A helical minibinder against nucleoside-triphosphatase THEP1

The binder covers a mixed surface on nucleoside-triphosphatase THEP1 from Taibaiella chishuiensis, made up of one side of a helix, a short strand and the neighbouring loops. Computation supplies every structure here and every verdict on whether binding rises, falls or holds; nothing is measured.

Target sequence: MMKEKKGQIYLFSRAIRTGKTTALYNWVQDRPGAAGILTPDVHNRRVIYDIATKRYHTFEVADSYGGEKITIGRFLFAKEAFARARDILAAAVAQHPAWLVIDEAGKLELEQGEGLEPAILNTVRSYQSGQQDGQLLIVVRDSLLPQAINRYGLQDAIVLSEHLP

Starting binder, 84 residues: SKEDLKFLKKILEFLFEYYIENGIDEDDLQAIIKLLMAVKKLLKDPDFREEKIAKIFEEHKDEIKAVIKLLKEIEKKLKKRKKQ

Backbone model:
């Protein structure tokens, strides 16, 4: 029953371990004009899913990975995967999609300004400046929601916790 | 059968781990992930029916062919190393 405004920003807030990207993955399949990034867990490792192209890319890697790696907690990620993800976001913004989805803004982005930054900030600014007619959905953990609101100036964003729009 | 689908899931999980450890073509990665995600979704479907298995196989015919080809390539590599 919600009436969507043009350029509306949504924050989808989920507790850690309660939300799999599966629900979001299924949700985007029903929206052929969607773009952005998901990081689904395929088999105990996350991959990058480019929503617009429906292609998967390496994200979590093993010690044997030949390129540069970033350690976050106990996990290893390909450093170049973040550059690829930033490029995917920039391309998605340029397409002016009906829905742009970012799964997710985490500690690396919100506390350190790394990972997907500055691509997330640039995306938010594109929506805030009125350059986009579609909707933006950013996934963020409950514990990081205040940091996301403060960092991006999203006091007017619609916060969702149970259902996707 | 459902047992065959569970076996396929295990094969795809092995191939995914093989990719993570050894690197393979990105197109093979697409086939592995697409098929694994479809199989996992069907196995978790509360309305599971055997006829849905045939639908998955038809929808992912190209991915299945790619996975079979990849398994044959891995098998050949393992036989070569054994003979050395």
């Amino acid at each position: 029953m919600m009436k969507e405004k043009k350029g509306q920003i949504y924050l989808f807030s989920r507790a850690i371990r309660t939300g799999k990207t599966t629900a979001l993955y299924n949700w985007v399949q029903d929206r052929p004009g969607a773009a952005g990034i998901l990081t689904p867990d395929v088999h105990n490792r996350r991959v990058i899913y480019d929503i617009a192209t429906k292609r998967y890319h390496t994200f979590e890697v093993a010690d044997s990975y030949g390129g540069e790696k970033i350690t976050i907690g106990r996990f290893l990620f390909a450093k170049e995967a973040f550059a690829r993800a930033r490029d995917i976001l920039a391309a998605a913004v340029a397409q002016h999609p009906a829905w742009l989805v970012i799964d997710e803004a985490g500690k690396l982005e919100l506390e350190q300004g790394e990972g997907l930054e500055p691509a997330i900030l640039n995306t938010v600014r594109s929506y805030q400046s009125g350059q986009q007619d579609g909707q933006l959905l950013i996934v963020v953990r409950d514990s990081l929601l205040p940091q996301a609101i403060n960092r991006y100036g999203l006091q007017d964003a619609i916060v969702l916790s149970e259902h996707l729009p | 059968s459902k047992e065959d689908l569970k076996f396929l899931k295990k094969i795809l999980e092995f191939l995914f781990e093989y990719y993570i450890e050894n690197g393979i073509d990105e197109d093979d990665l697409q086939a592995i992930i697409k098929l694994l995600m479809a199989v996992k979704k069907l196995l978790k479907d509360p309305d599971f029916r055997e006829e849905k298995i045939a639908k998955i196989f038809e929808e992912h015919k190209d991915e299945i062919k790619a996975v079979i080809k990849l398994l044959k390539e891995i098998e050949k590599k393992l036989k070569k190393r054994k003979k050395q």

At the outset, the binder's first helix lies against the target's loop residues Val42, His43, Arg45 and Val47, while its second crosses target Arg55, Tyr56 and His57 and reaches Tyr25. Each step mutates the running best, initially this design.

Suppose the binder's second helix had phenylalanine in place of Leu29 and arginine in place of Lys41. Would it be predicted to bind more poorly? No, better, and both mutations carry forward. Leu29 only grazes target Tyr56 and Thr58, whereas the broad phenylalanine ring rests on Tyr56 and His57. Lys41 hardly reaches target Asn26, but arginine hydrogen-bonds to it and also lies against target Gln29. Either closer fit could explain the gain, which comes despite binder Glu26 and Asp27 each losing a polar contact.

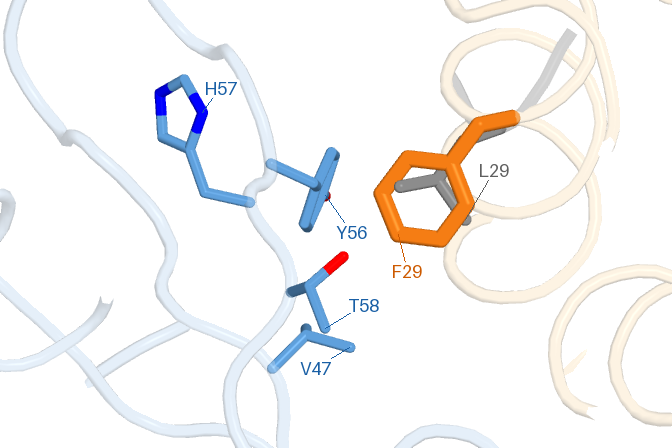
Phenylalanine in place of binder Leu29 near target Val47, Tyr56, His57 and Thr58, with the old side chain gray, the new one orange and target residues blue. Only one of the repeated predictions is pictured each time, with dashes for its possible hydrogen bonds; the text counts only contacts that most of the models share.

True or false: with leucine in place of both Tyr19 and Ile33, and arginine in place of Lys40, the binder is predicted to hold less tightly than the running best. False; it is predicted to hold more tightly, and all three mutations stay. In the first helix, position 19 gives up a hydrogen bond to target Thr58, against which binder Ile24 and Phe29 now settle. In the second, Leu33 touches target Val42 and Tyr56 as isoleucine did, and Arg40 keeps a hydrogen bond to the backbone of target Asp41 but loses the one to Val42. These contacts do not clearly explain the improvement.

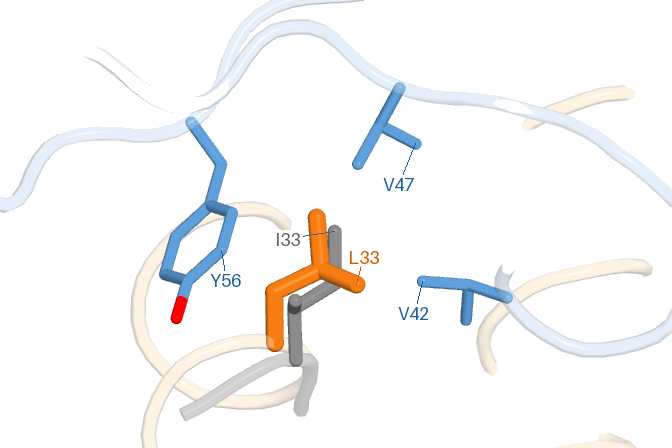
Leucine in place of binder Ile33, with target Val42, Val47 and Tyr56.

How does a variant with tryptophan in place of Phe16 and valine in place of Ile20, both in the first helix, compare with the running best? It is predicted to fare worse and is dropped. Tryptophan adds a hydrogen bond to the backbone of target Val42 but loses phenylalanine's contact with Arg45. The shorter valine still touches target Arg45 but no longer reaches Val61 or Ala62. Binder Glu17 also loses its salt bridge to Arg45, so a looser fit around that arginine may be the cost.

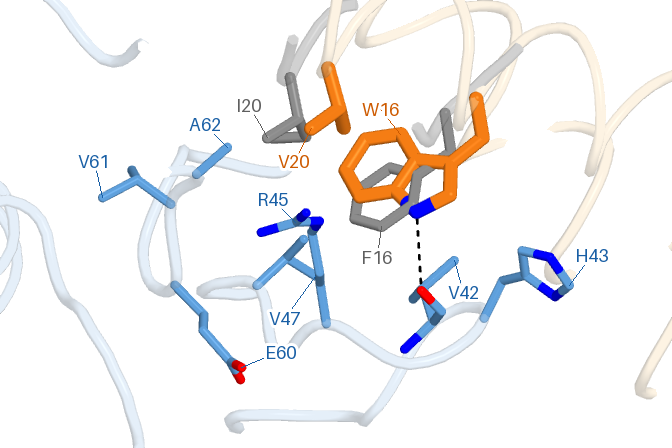
Tryptophan and valine in place of binder Phe16 and Ile20, near target Val42, His43, Arg45, Val47 and Ala62.

Suppose the first helix carried alanine in place of Phe7, serine in place of Glu17 and lysine in place of Glu21. Would predicted binding suffer? No, it is about as good as before, and the running best stands. Position 7 has no lasting target contact either way. Position 21 hydrogen-bonds to target Ser64 through the backbone, which lysine can do equally well. Ser17 gives up the salt bridge to target Arg45 and most of the contact with His43, suggesting that both are dispensable here.

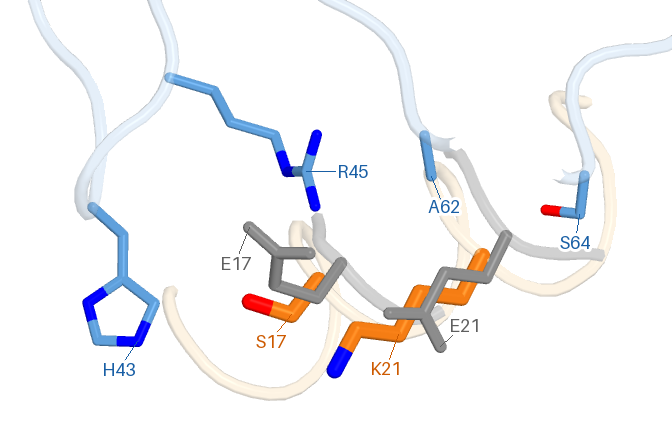
Serine and lysine in place of binder Glu17 and Glu21, with target His43, Arg45, Ala62 and Ser64.

True or false: alanine in place of both Glu17 and Arg41, with glutamine in place of Phe29, weakens predicted binding. True, by a wide margin, and the variant is discarded. Glutamine trades the ring's packing on target Tyr56, His57 and Thr58 for a hydrogen bond to Thr58. In the running best, Arg41 meets target Asn26 and Gln29 and forms a salt bridge with Asp30; alanine merely brushes Asn26. Ala17 loses the bridge to target Arg45, but that loss was tolerated with serine, so suspicion falls on positions 29 and 41.

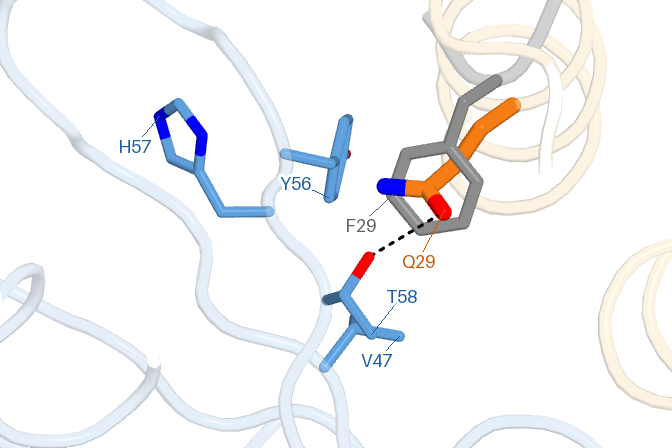
Glutamine in place of binder Phe29, with target Val47, Tyr56, His57 and Thr58.

How does the binder fare with histidine in place of Phe29 and methionine in place of Arg41? Worse than the running best, by prediction, so neither is kept. The smaller, more polar ring retains target Tyr56 and His57 but loses Thr58. Methionine shifts to target Thr22 and Tyr25 and cannot supply arginine's hydrogen bond or salt bridge. Either loss could be responsible.

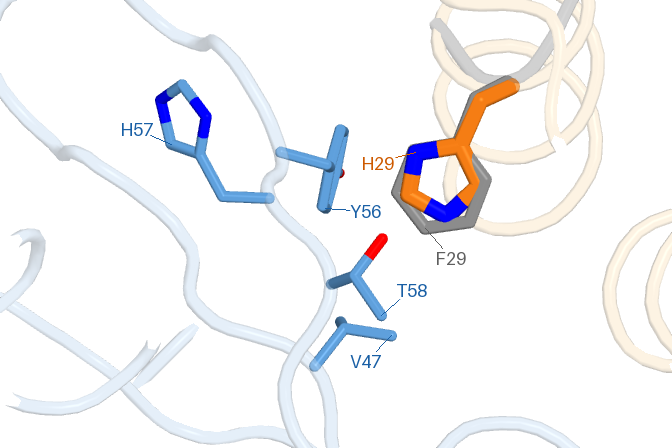
Histidine in place of binder Phe29, with target Val47, Tyr56, His57 and Thr58.

Suppose there were tryptophan in place of Leu33 and leucine in place of Ile64. Would this be a poorer binder? No, it is predicted to be a better one, and it becomes the running best. Leu33 touches only target Val42 and Tyr56, while the large double ring also covers Pro40, Asp41 and Val47, spanning the largely nonpolar patch between loop and strand. Binder Phe29 gains target Val47, and binder Lys44 gains Thr22. Position 64, in the third helix, has no persistent target contact, making tryptophan the likelier cause.

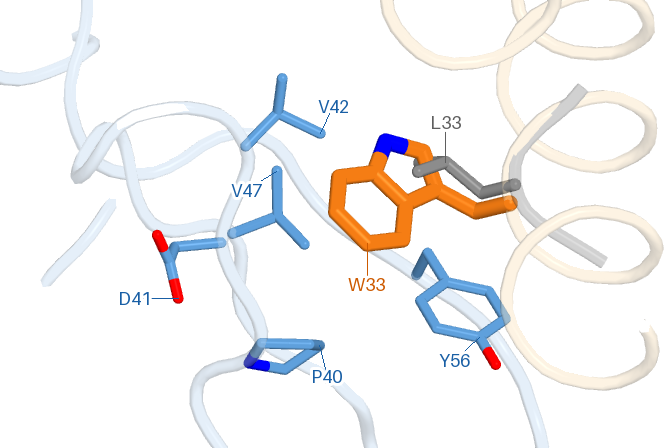
Tryptophan in place of binder Leu33, with target Pro40, Asp41, Val42, Val47 and Tyr56.

True or false: lysine in place of Glu21, with asparagine in place of Gln30, makes the modelled binding weaker. True, far weaker, and both are rejected. The variant has no reliable placement on the target, so its contacts are unknown. In the running best, Glu21 only skims target Ser64, but Gln30, in the second helix, lies against target Arg55 and Tyr56 and hydrogen-bonds to the Tyr56 backbone. Asparagine has the same amide on a chain one carbon shorter and may fall short of that bond.

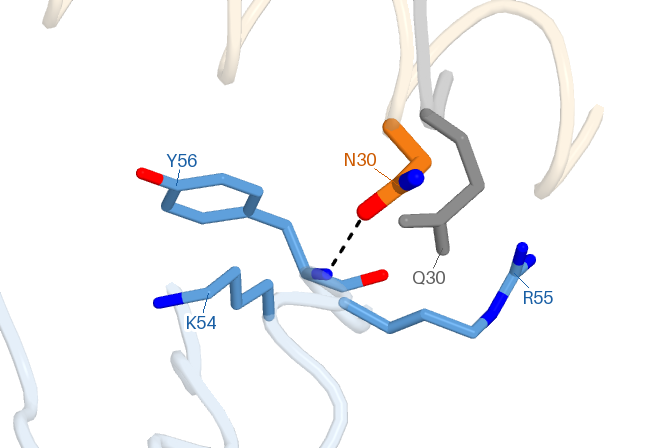
Asparagine in place of binder Gln30, with target Lys54, Arg55 and Tyr56.

How does isoleucine in place of Leu19, with alanine in place of Trp33, compare with the running best? It is predicted to fare worse and is set aside. Neither residue at position 19 stays in touch with the target. Alanine keeps target Tyr56 but uncovers Pro40, Asp41, Val42 and Val47, a loss that a new salt bridge from binder Glu21 to target Arg45 apparently cannot offset.

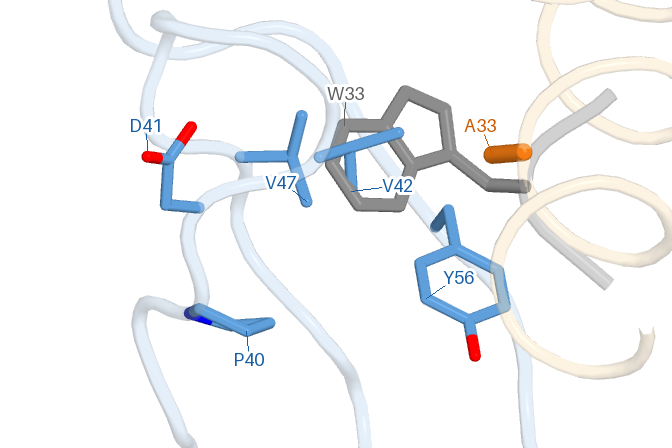
Alanine in place of binder Trp33, with target Pro40, Asp41, Val42, Val47 and Tyr56.

Suppose alanine in place of Trp33 came with tyrosine in place of His60. Would predicted binding be poorer? Yes, much poorer, and the running best is unchanged. Ala33 again touches only target Tyr56, and binder Met37 loses target Pro40. Position 60, in the third helix, makes no regular target contact before or after, so the size of the drop is not fully explained.

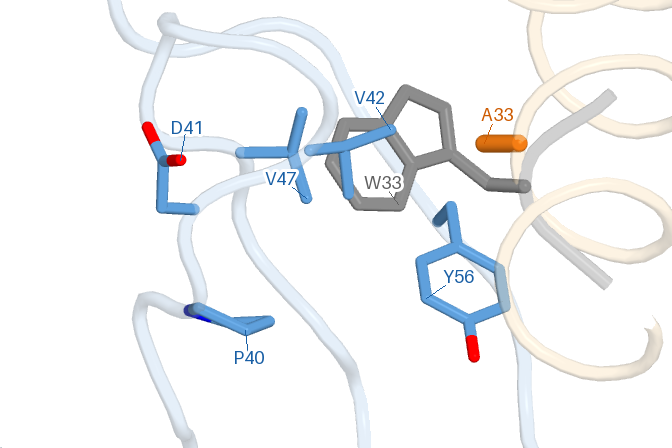
Alanine in place of binder Trp33, beside target Pro40, Asp41, Val42, Val47 and Tyr56.

True or false: serine in place of Glu17, asparagine in place of Gln30 and glutamine in place of Ala38 loosen the predicted hold. True, greatly, and none is retained. No convincing bound arrangement emerges. Ala38, in the second helix, has no stable target contact to lose, and Ser17 was tolerated earlier, which points toward the disturbance of Gln30's grip on the target strand.

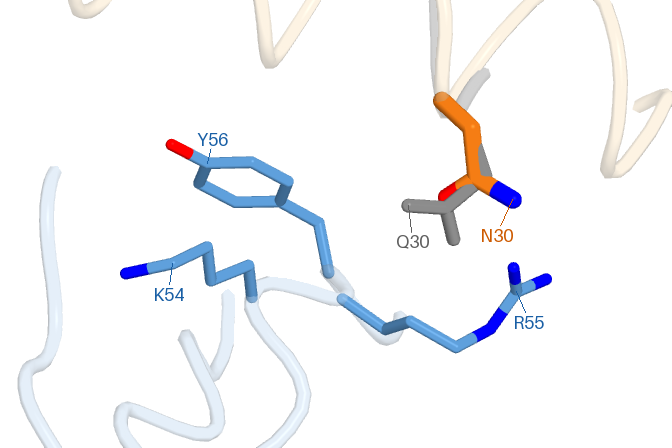
Asparagine in place of binder Gln30, laid onto the earlier design's pose, with target Lys54, Arg55 and Tyr56.

How does the binder fare with isoleucine in place of Leu19 and asparagine in place of Gln30? Far worse than the running best, by prediction, and it goes no further. Its position on the target is again uncertain. Leu19 is not a consistent contact, and a variant with Ile19 has already docked, so the shortened side chain at 30 is the stronger suspect.

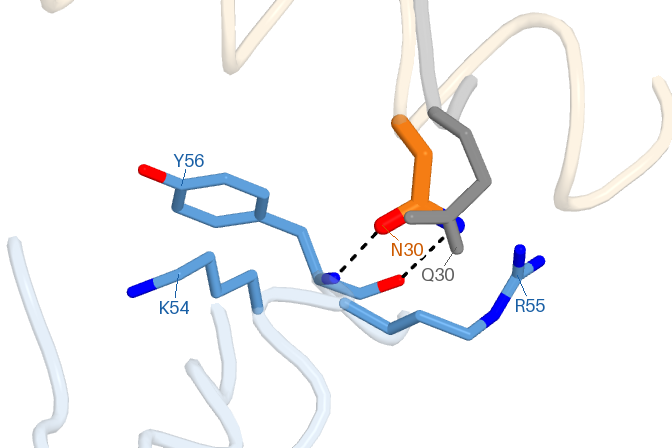
Asparagine in place of binder Gln30, near target Lys54, Arg55 and Tyr56.

Suppose lysine in place of Glu21 were paired with alanine in place of Trp33. Would the binder be poorer? Yes, it is predicted to be far poorer, and the pair is dropped. Lys21 makes a backbone hydrogen bond to target Ser64, but Ala33 once more retains only Tyr56. Binder Leu36 and Met37 now touch target Val42, seemingly a poor substitute for the ring, and binder Arg41 loses target Asn26.

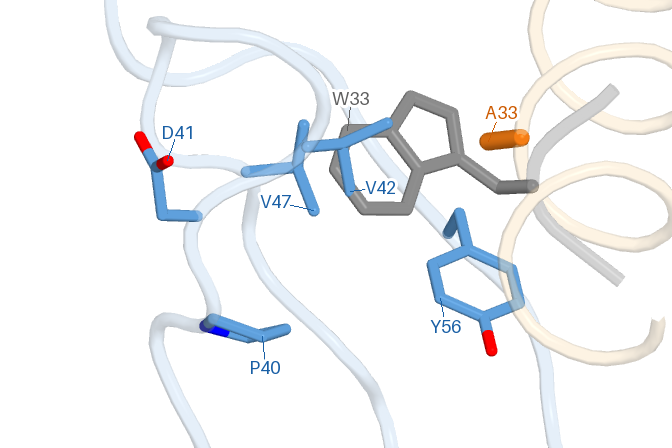
Alanine in place of binder Trp33, near target Pro40, Asp41, Val42, Val47 and Tyr56.

True or false: proline in place of Lys34, alanine in place of Arg40 and valine in place of Lys44 reduce predicted binding. True, sharply, and the running best remains. The variant cannot be placed with confidence. All three original second-helix residues touch the target: Lys34 lies on Tyr56, though near the like-charged Arg55, Arg40 bonds to the Asp41 backbone, and Lys44 meets Thr22. Proline lacks the backbone hydrogen a helix needs and may distort it, but the three effects cannot be separated.

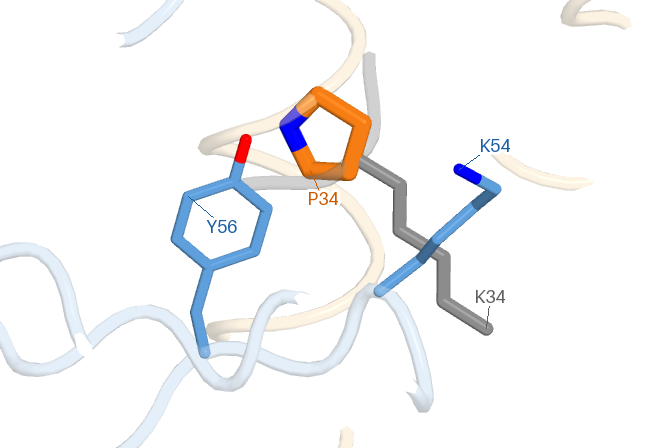
Proline in place of binder Lys34, with target Lys54 and Tyr56.

How does a variant with arginine in place of Glu13, tyrosine in place of Phe29 and leucine in place of Arg41 compare with the running best? It is predicted to fare far worse and is not kept. In the first helix, position 13 leaves target Val42 and scarcely touches His43, while binder Phe16 loses Val42 and Val47. Tyrosine gains hydrogen bonds to target Thr58 but also loses Val47. Leu41, like methionine earlier, moves to target Thr22 and Tyr25, forfeiting the salt bridge to Asp30. The new polar bonds appear not to repay these losses.

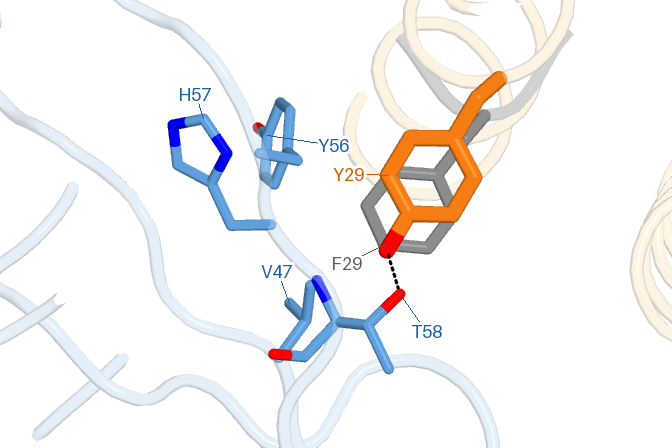
Tyrosine in place of binder Phe29, with target Val47, Tyr56, His57 and Thr58.

Suppose the binder had asparagine in place of Gln30 and isoleucine in place of Leu78. Would it be expected to bind more poorly? Yes, far more poorly, and neither mutation carries forward. Again no dependable complex forms in the model. Leu78, in the third helix, has no sustained target contact. Asn30 is never tested alone, but the same failure with four different sets of companions strongly suggests that glutamine's reach matters.

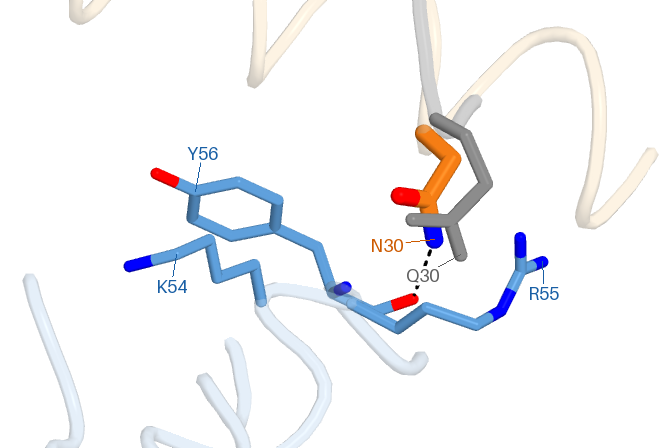
Asparagine in place of binder Gln30, beside target Lys54, Arg55 and Tyr56.

The best design overall comes from the seventh step and carries Leu19, Phe29, Trp33, Arg40, Arg41 and Leu64. It is predicted to bind far better than the start, with a confidently modelled interface.

Final binder: SKEDLKFLKKILEFLFEYLIENGIDEDDFQAIWKLLMAVRRLLKDPDFREEKIAKIFEEHKDELKAVIKLLKEIEKKLKKRKKQ

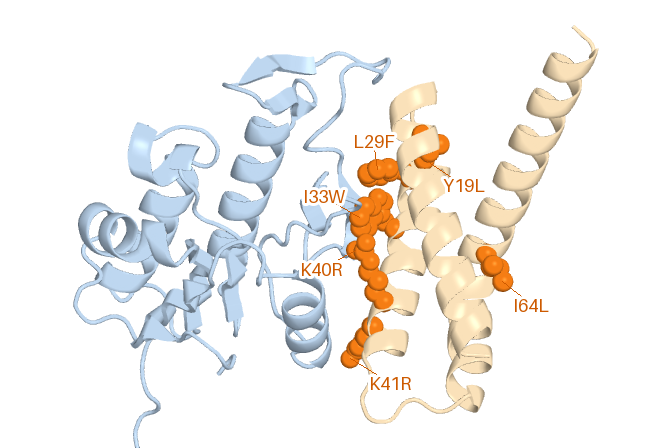
The whole final complex, with the target pale blue, the binder pale orange and side chains that differ from the start as orange spheres.

What does this target want from a binder? The predictions favor a second helix with large aromatic residues, Phe29 and Trp33, covering target Val47 and Tyr56 and their neighbours, with Met37 alongside. They favor glutamine at 30, long enough to bond to the target's Tyr56 backbone, and arginine at 41, facing target Asn26, Gln29 and Asp30. On the first helix, they favor nonpolar Phe16 and Ile20 around target Arg45, while the salt bridge from binder Glu17 looks optional.

They disfavor shortening position 30, shrinking 33 to alanine and putting proline within the second helix. Variants with a more polar residue at 29 and an uncharged one at 41 also do worse, though those two positions always change together. Since every step combines mutations, each preference for a single residue remains an inference.